Engineer: The site on this ABC transporter centres on a glutamate, a charged residue on a helix lined with nonpolar ones. The binder is a nanobody, and both chains are numbered sequentially rather than by an antibody scheme.

Target: MSIALRDARVRYGPLEALHGVSLVAPGPGLTVLLGRNGSGRTTTLRALAGAVPLSAGALVWDGVDVTRLPAFERARRGLCLVPERRAVFGSLTVRENLELGAADLPAALEAYPQLAPLLARRAGTLSGGEQRVLALARALSARPRVVLVDEPAQGMSPPVAARTYALLGALDACVVIAEQRLPPGLRERAGRTTYVHELRRGAVVFSGEAAETTVRSGGPPGSSGGPPGCGPSGPGVDRTGRGPRHGRRPWPSG

Starting binder: EVQLVESGGGVVQPGGSLRLSCAASGFTIGYFDMYWYRQAAGIERELIATITSYGIIDYVDSVKGRFTISRDNSENTMYLQMNSLRAEDTGLYYCARPSPIIKGKIYWGQGTLVTVSS

Modelled complex:
């Protein structure tokens, strides 16, 4: 399971926003796009989702070229770009939001237990931060195959932010998030499921594993071994399976 | 944090009854599928009873008609009423809650021992 860009270029009129971006987001697992505002993170997420077309290059999903697949068809195949606006149905209750379409109330309450006392409230009466939580809960409860979220913890308290990153790192999905700084919990989760691509001025300037970005002794080949985002060229991973405990099907199918 | 705590196990004669409880914390029990498992010595855990978030109940054939699963949402507790107990019902009984969002994740209690002996 993976989604990737190959030499992707994106133009907004005369402005080229992505300058031959190549990156792979493997799954299940978490990929972090690091960079400042204007570095191309949001445009990269929108290009993956089909919200903006590529002017050149290709998009490959599970080995299939989907460059020309419309956004709504990517969504039907299980790709979810979590919207920044109008992500909740304000006139419906929280419960109704979590029961519409592919959303799943138990999954949403597993993700964000704080929604349980809010179920009877109209979503439009929630604070901005609460609406962000509801939007993420809706999206994640649908169990998408690919999840794209720009700054997922924006507007969240530190405990809710930490829960959000822990959940995103544990999903059986290809998850891509955009951040300005690597969240501390993801760095501390040394493992093969967290990858980092640093973007600057519409180009990838570093790619590596997040665990290796906390080791400054060697740096990746071809990078100078600077601040966050630098790691050794080698291995660094030695973690570790959390196997299933017992049969996954609670009741035998027959 | 999700926690499940079983109680009510003990020693009982064949034909007797026990009521097991599974107290839940960290979540609202009525919104989730909940399961009872048992494990006899030398045997893998066996799913014996289920209650879904929608209230649908099912049992394995060996306990059907003798065991009754229920829950009390006001106490956030699931129960297993066990009647007409047999020696082969001896084992460690677990409540469990599968994660609806994280594949393969199951939250387990510590178990409560049921011994049926003559």
């Amino acid at each position: 399971m993976s989604i990737a860009l190959r030499d992707a270029r994106v133009r907004y009129g005369p402005l080229e926003a992505l300058h031959g971006v190549s990156l792979v987001a493997p799954g299940p697992g978490l990929t972090v796009l690091l960079g400042r505002n204007g570095s191309g993170r949001t445009t990269t997420l929108r290009a993956l989702a089909g919200a903006v077309p590529l002017s050149a290059g290709a998009l490959v999903w599970d080995g299939v070229d989907v460059t020309r697949l419309p956004a709504f068809e990517r969504a039907r195949r299980g790709l979810c770009l979590v919207p920044e606006r109008r992500a909740v149905f304000g006139s419906l209750t929280v419960r109704e939001n979590l029961e519409l379409g592919a959303a799943d109330l138990p999954a949403a309450l597993e993700a964000y237990p704080q929604l349980a006392p809010l179920l009877a409230r109209r979503a439009g009466t929630l604070s901005g931060g609460e609406q962000r939580v509801l939007a993420l809960a809706r999206a994640l409860s649908a169990r998408p195959r690919v999840v794209l979220v720009d700054e997922p913890a924006q507007g969240m308290s530190p405990p809710v932010a930490a829960r959000t990153y822990a959940l995103l790192g544990a999903l059986d999905a290809c998850v891509v998030i955009a951040e300005q700084r690597l969240p501390p919990g993801l760095r501390e989760r040394a493992g093969r499921t967290t990858y980092v691509h640093e973007l600057r001025r519409g180009a990838v300037v570093f790619s590596g594993e997040a665990a290796e970005t906390t080791v400054r002794s060697g740096g990746p080949p071809g990078s100078s071994g600077g601040p966050p985002g630098c790691g050794p060229s080698g291995p660094g991973v030695d973690r570790t399976g959390r196997g299933p405990r017992h049969g996954r099907r609670p009741w035998p199918s027959g | 944090e999700v926690q499940l705590v079983e109680s009510g196990g003990g020693v009982v004669q064949p034909g007797g009854s026990l009521r097991l409880s599974c107290a839940a914390s960290g979540f609202t029990i009525g919104y989730f599928d909940m399961y009872w498992y048992r494990q006899a010595a030398g045997i893998e855990r066996e799913l014996i009873a289920t209650i879904t978030s929608y209230g649908i109940i099912d049992y394995v054939d060996s306990v059907k008609g003798r065991f009754t699963i229920s829950r009390d949402n006001s106490e956030n507790t699931m129960y297993l009423q066990m009647n007409s107990l047999r020696a082969e019902d001896t084992g460690l009984y677990y409540c469990a809650r599968p994660s609806p969002i994280i594949k393969g994740k199951i939250y387990w209690g510590q178990g409560t021992l049921v011994t049926v002996s003559s």

How do they meet?

Analyst: The target's Glu110 forms a salt bridge with the binder's Arg97 and hydrogen bonds with Ser99 and Tyr107, all in CDR3. Binder residues Pro100, Ile101 and Ile102, with Tyr31 and Phe32 from CDR1, cover the nonpolar surface nearby. Every structure and outcome here is computed, and none is measured.

Engineer: How would mutating glycine 104 to methionine change the binder's engagement?

Analyst: It weakens predicted engagement. This CDR3 glycine has no stable target contact, yet the variant cannot be placed reliably. The loop may need glycine's backbone freedom, though the contacts offer no explanation.

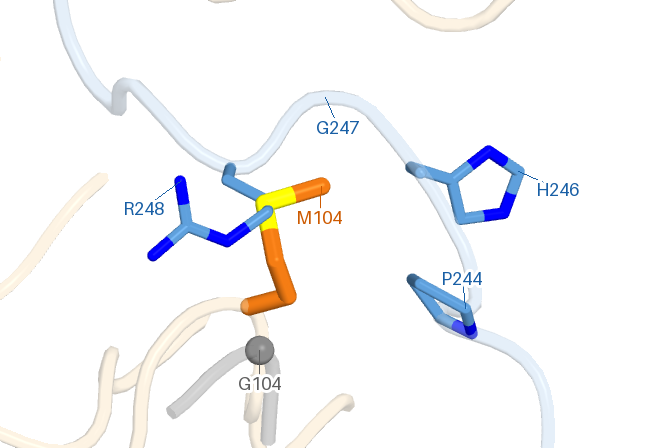
Glycine 104 to methionine, overlaid on the parent's pose, with the old residue gray, the new one orange and target Pro244, His246, Gly247 and Arg248 blue. Each close-up shows one of several predicted models, with close polar atoms joined by dashes; the description keeps to bonds found in a majority of the models.

Engineer: Do tyrosine 35 to isoleucine and isoleucine 102 to methionine together leave the target bound more firmly?

Analyst: No, less firmly, by prediction. The binder's Ile102 rests against target Leu167, while Tyr35 in CDR1 has no regular partner. With both replaced, no dependable binding mode emerges, and this pair alone cannot show which mutation is responsible.

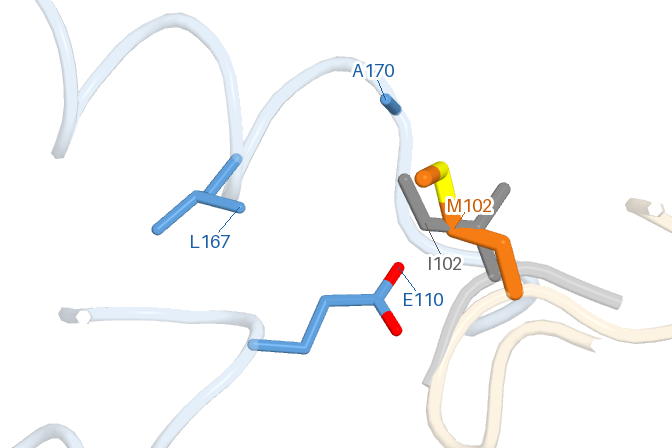
Isoleucine 102 to methionine, with target Glu110, Leu167 and Ala170.

Engineer: Does the tyrosine 107 to phenylalanine variant gain or lose affinity?

Analyst: It loses predicted affinity. The binder's Tyr107 both leans on target Glu110 and hydrogen bonds to it. Phenylalanine keeps the ring without the hydroxyl, and the pose becomes uncertain. A wholly nonpolar ring may be a poor neighbour for that carboxylate.

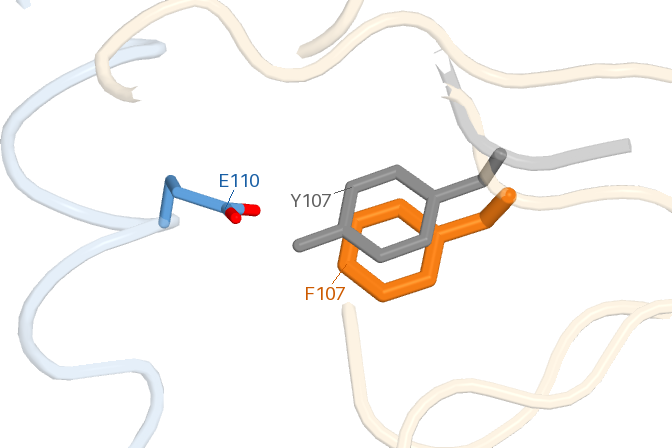
Tyrosine 107 to phenylalanine, with target Glu110.

Engineer: Tell me plainly whether isoleucine 106 to threonine helps or harms binding.

Analyst: Neither, really, as modelled. Neither side chain keeps contact with the target, which may be why this CDR3 position accepts a smaller, polar residue. The parent sequence retains isoleucine.

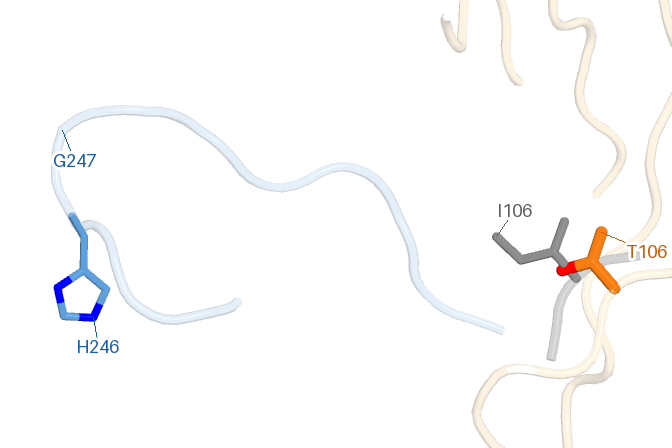
Isoleucine 106 to threonine, with target His246 and Gly247.

Engineer: How does tyrosine 31 to leucine, with isoleucine 101 to tryptophan, change affinity?

Analyst: It probably lowers it, the prediction suggests. The binder's Tyr31 hydrogen bonds to target Arg95 and lies against Leu105, Leu109 and Leu119. Its Ile101 nestles among target Ala107, Glu110, Leu140, Leu167 and Leu171. The variant finds no convincing placement, perhaps because leucine lacks the hydroxyl, tryptophan is too bulky, or both.

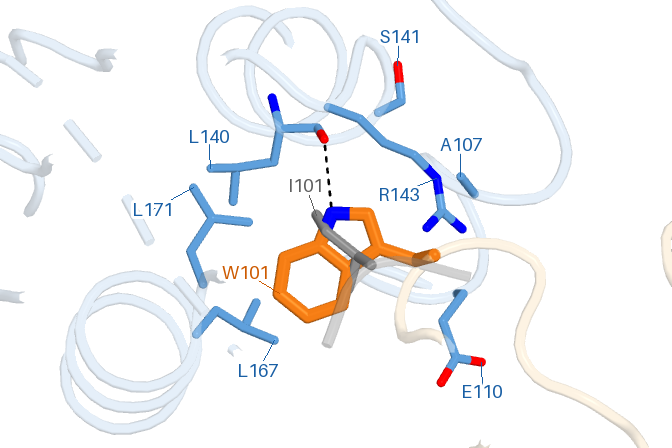
Isoleucine 101 to tryptophan, with target Ala107, Glu110, Leu140, Leu167 and Leu171.

Engineer: How would tyrosine 59 to phenylalanine change engagement?

Analyst: It leaves computed engagement about the same. Neither ring at this CDR2 position touches the target consistently, so the hydroxyl seems dispensable. The mutation is not kept.

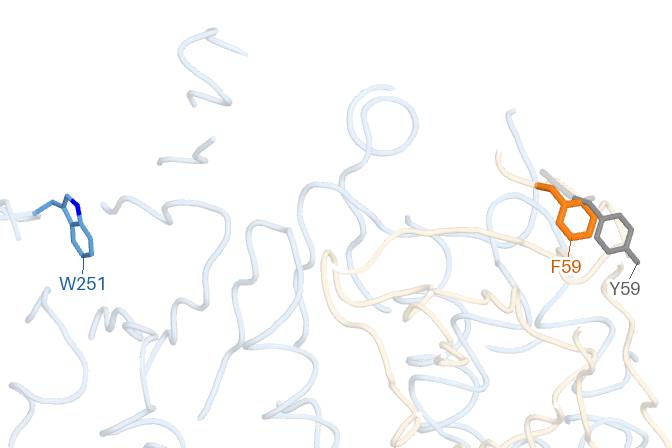
Tyrosine 59 to phenylalanine, with target Trp251.

Engineer: Is the target held more firmly with tyrosine 35 to isoleucine alone?

Analyst: No, less firmly in the prediction. Although Tyr35 makes no lasting target contact, replacing it is enough to leave the pose in doubt. Its ring may support the binder's own loops. The earlier double variant therefore says little about methionine at 102.

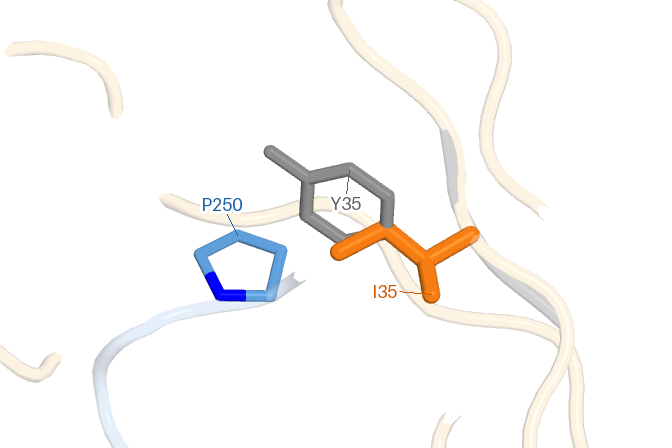
Tyrosine 35 to isoleucine, overlaid on the parent's pose, with target Pro250.

Engineer: Explain whether isoleucine 101 to leucine gains or loses affinity against the parent sequence.

Analyst: It gains predicted affinity and becomes the parent sequence. Leucine keeps target Ala107, Glu110 and Leu171, adds Ala111 and gives up Leu140 and Leu167. As the pose shifts, the binder's Ile102 moves from target Leu167 to Ala170, and its Lys103 loses a salt bridge to target Asp172. Branching farther from the backbone may fit the helix well enough to outweigh those losses.

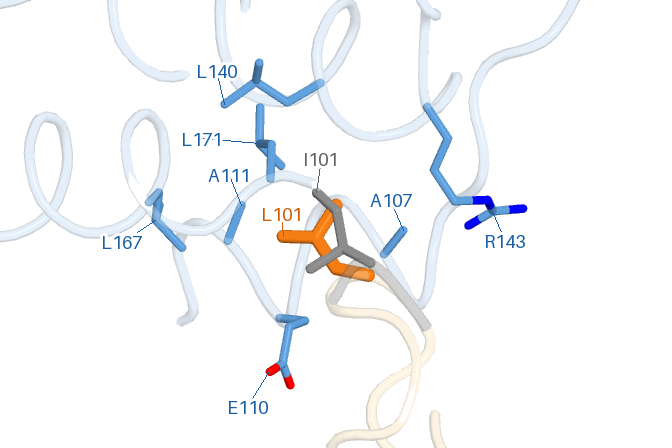
Isoleucine 101 to leucine, with target Ala107, Glu110, Ala111, Leu140, Leu167 and Leu171.

Engineer: Does isoleucine 102 to phenylalanine help or harm?

Analyst: It helps modelled binding and is carried forward. Both side chains meet target Ala170. Elsewhere, the binder's Tyr31 leaves target Leu105, and its Pro100 loses a backbone hydrogen bond to target Arg143. A flat ring may cover the nonpolar surface better, but the contacts alone don't account for the gain.

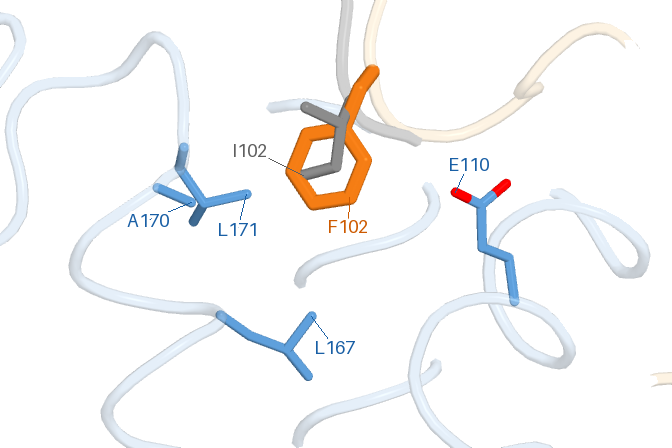
Isoleucine 102 to phenylalanine, with target Glu110, Leu167, Ala170 and Leu171.

Engineer: How does phenylalanine 102 to tyrosine change affinity?

Analyst: It is expected to lower it. Tyrosine reaches target Glu110 and Leu171 as well as Ala170, but gains no hydrogen bond, and the binder's Lys103 comes up against target Arg143. An unpaired hydroxyl on a nonpolar patch, or the two positive charges, could explain the loss.

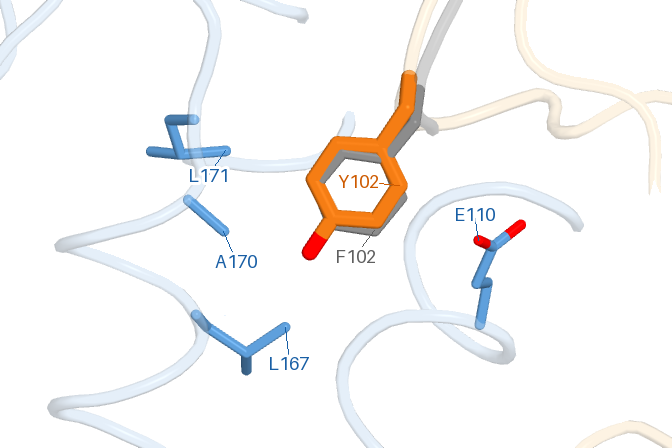
Phenylalanine 102 to tyrosine, with target Glu110, Leu167, Ala170 and Leu171.

Engineer: What would phenylalanine 32 to aspartate do to engagement?

Analyst: It greatly weakens predicted engagement. The binder's Phe32 covers target Pro106, Leu109 and Glu110, whereas the aspartate variant has no trustworthy pose. The mutation likely removes nonpolar packing while bringing a negative charge beside the glutamate.

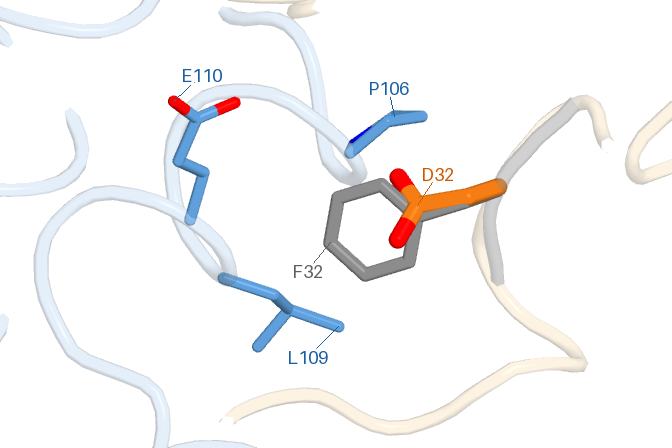
Phenylalanine 32 to aspartate, overlaid on the parent's pose, with target Pro106, Leu109 and Glu110.

Engineer: Do tyrosine 31 to isoleucine and leucine 101 to tyrosine hold the target more firmly than the parent sequence does?

Analyst: No, far less firmly, as computed. Binder position 31 keeps target Leu109 but trades Leu119 for Leu105 and Pro106. Tyr101 retains leucine's partners and adds target Leu140, Leu167 and a backbone hydrogen bond to Arg143. However, the binder's Phe32 loses target Leu109 and Glu110. The added contacts may come at that ring's expense, though neither mutation can be singled out.

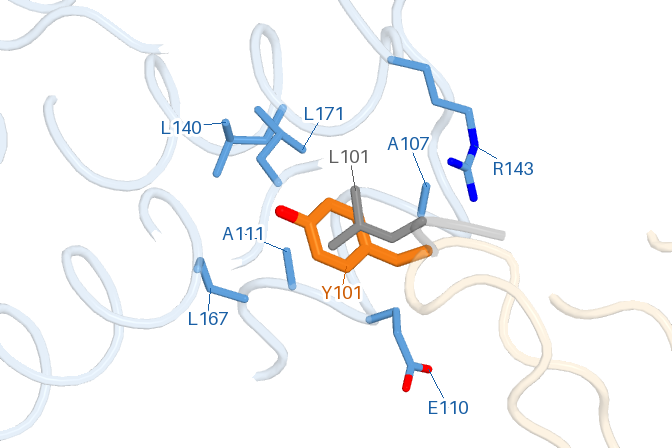
Leucine 101 to tyrosine, with target Ala107, Glu110, Ala111, Leu140, Arg143 and Leu167.

Engineer: Does the phenylalanine 32 to tyrosine variant gain or lose affinity?

Analyst: It loses modelled affinity. Tyrosine hydrogen bonds to the target backbone at Pro106 and Glu110 and still rests on Pro106, but no longer packs against Leu109 or Glu110. Taken with aspartate, this suggests that the position needs nonpolar coverage more than polar bonds.

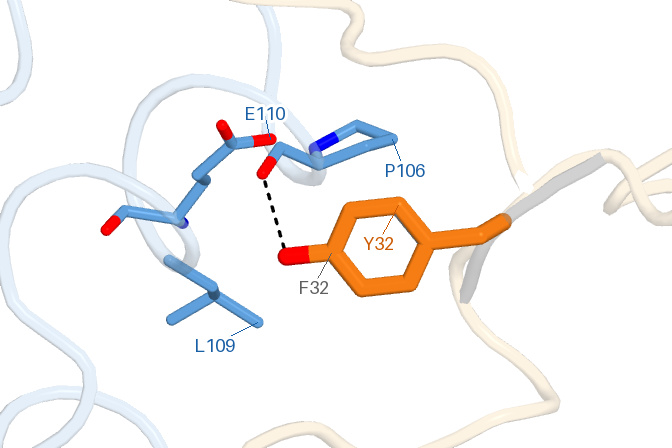
Phenylalanine 32 to tyrosine, with the parent overlaid on the new pose, beside target Pro106, Leu109 and Glu110.

Engineer: Tell me whether serine 99 to asparagine helps or harms.

Analyst: It harms predicted binding. Asparagine preserves the hydrogen bond to target Glu110 and also presses against it, while the binder's Phe32 loses that residue. Target Arg143 gains a hydrogen bond to the binder's Pro100 backbone but also has Lys103 close by. The larger side chain may crowd a space that suits serine.

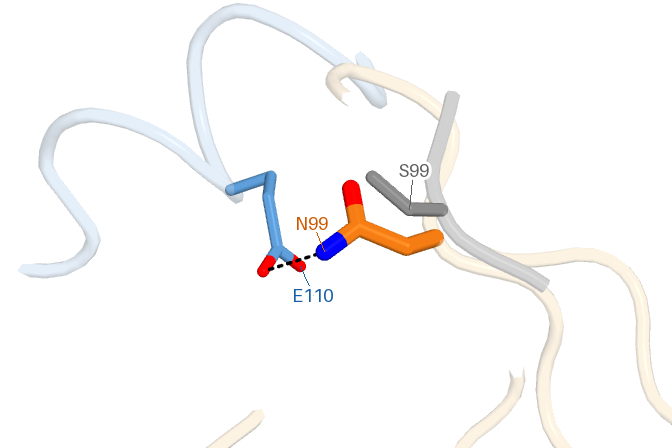
Serine 99 to asparagine, with target Glu110.

Engineer: How does glycine 30 to glutamate, with tyrosine 107 to alanine, change affinity?

Analyst: It probably raises it, by prediction, and both mutations enter the parent sequence. Position 30 in CDR1 has no stable contact before or after, and alanine gives up tyrosine's hold on target Glu110. The pose shifts, so that the binder's Arg97 and Pro100 pack against Glu110 and its Leu101 backbone hydrogen bonds to it. Removing the ring may let the loop close around the glutamate in a way phenylalanine would not, but the credit cannot be divided between the mutations.

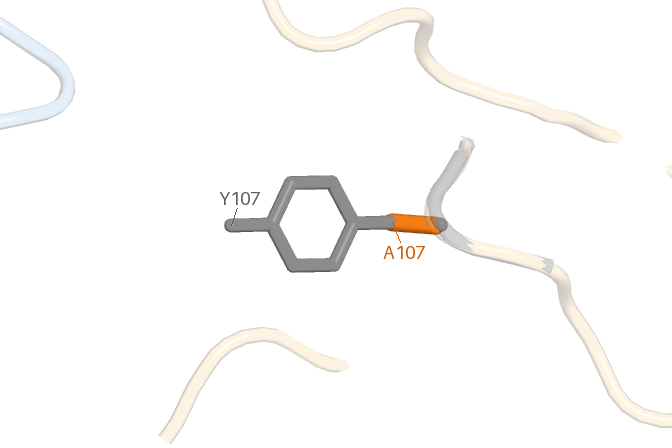
Tyrosine 107 to alanine, with the parent overlaid on the new pose.

Engineer: How would tyrosine 35 to valine change engagement?

Analyst: It weakens computed engagement. Neither residue holds a target contact, but the pose shifts and the binder's Pro100 backbone gains a hydrogen bond to target Arg143. That doesn't explain the loss. As with isoleucine, a branched aliphatic residue may fail to replace the ring's structural support.

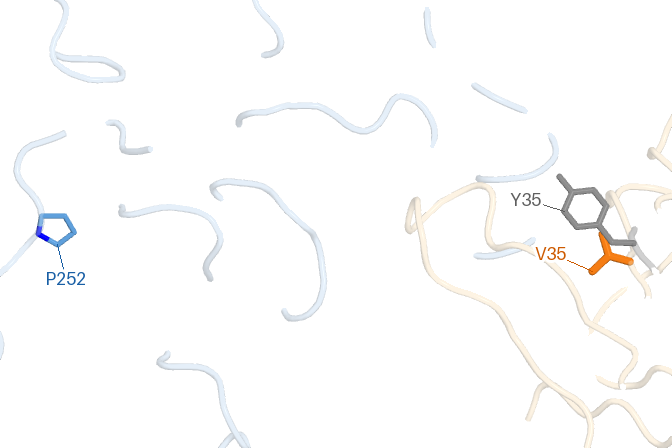
Tyrosine 35 to valine, with target Pro252.

Engineer: Does lysine 103 to aspartate leave the target bound more firmly?

Analyst: No, it is predicted to be bound far less firmly. In the parent sequence, Lys103 in CDR3 lies against target Arg143 despite their like charges. Aspartate might seem a natural partner, yet it makes no lasting contact and the binder adopts a different pose. Lysine's long chain may supply packing or a loop shape that matters more than the repulsion.

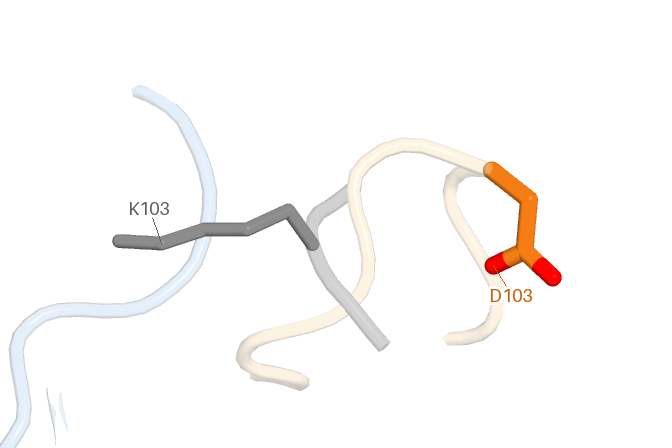
Lysine 103 to aspartate, with the parent overlaid on the new pose.

Engineer: Which sequence comes out best overall?

Analyst: The one combining glycine 30 to glutamate, isoleucine 101 to leucine, isoleucine 102 to phenylalanine and tyrosine 107 to alanine. Its predicted binding is far better than the starting binder's, with moderate confidence in the interface.

Best binder: EVQLVESGGGVVQPGGSLRLSCAASGFTIEYFDMYWYRQAAGIERELIATITSYGIIDYVDSVKGRFTISRDNSENTMYLQMNSLRAEDTGLYYCARPSPLFKGKIAWGQGTLVTVSS

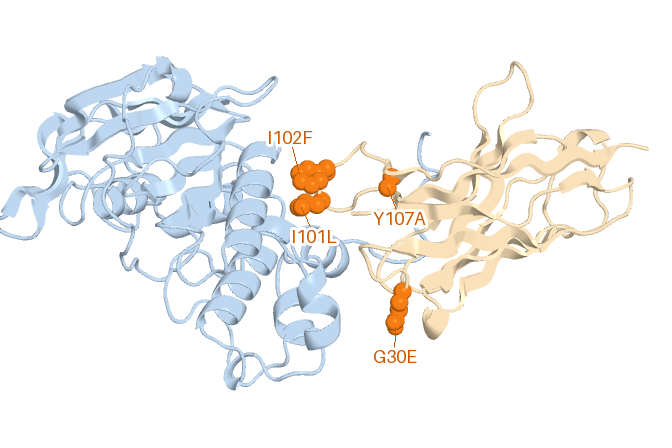
The final complex, with the target pale blue, the binder pale orange and side chains that differ from the start as orange spheres.

Engineer: What does this target want from a binder?

Analyst: The predictions favor polar partners for target Glu110, surrounded by nonpolar packing. The binder's Arg97 supplies the salt bridge, while the small Ser99 and the Leu101 backbone supply hydrogen bonds. Its Tyr31 covers target Leu109 and Leu119, and its Pro100 covers Pro106 and Ala107. Leucine suits position 101, against target Ala107 and Ala111. Phenylalanine suits both 32, over target Pro106 and Leu109, and 102, over Leu167, Ala170 and Leu171. The binder's framework Leu47 also meets target Trp251, though no variant tests it.

The predictions also favor keeping the binder's Tyr35, Lys103 and Gly104, and support alanine at 107 in the company of Glu30. They argue against aspartate at 32 or 103, added hydroxyls at 32 or 102, asparagine at 99, phenylalanine at 107, and a large aromatic at 101 paired with an aliphatic residue at 31.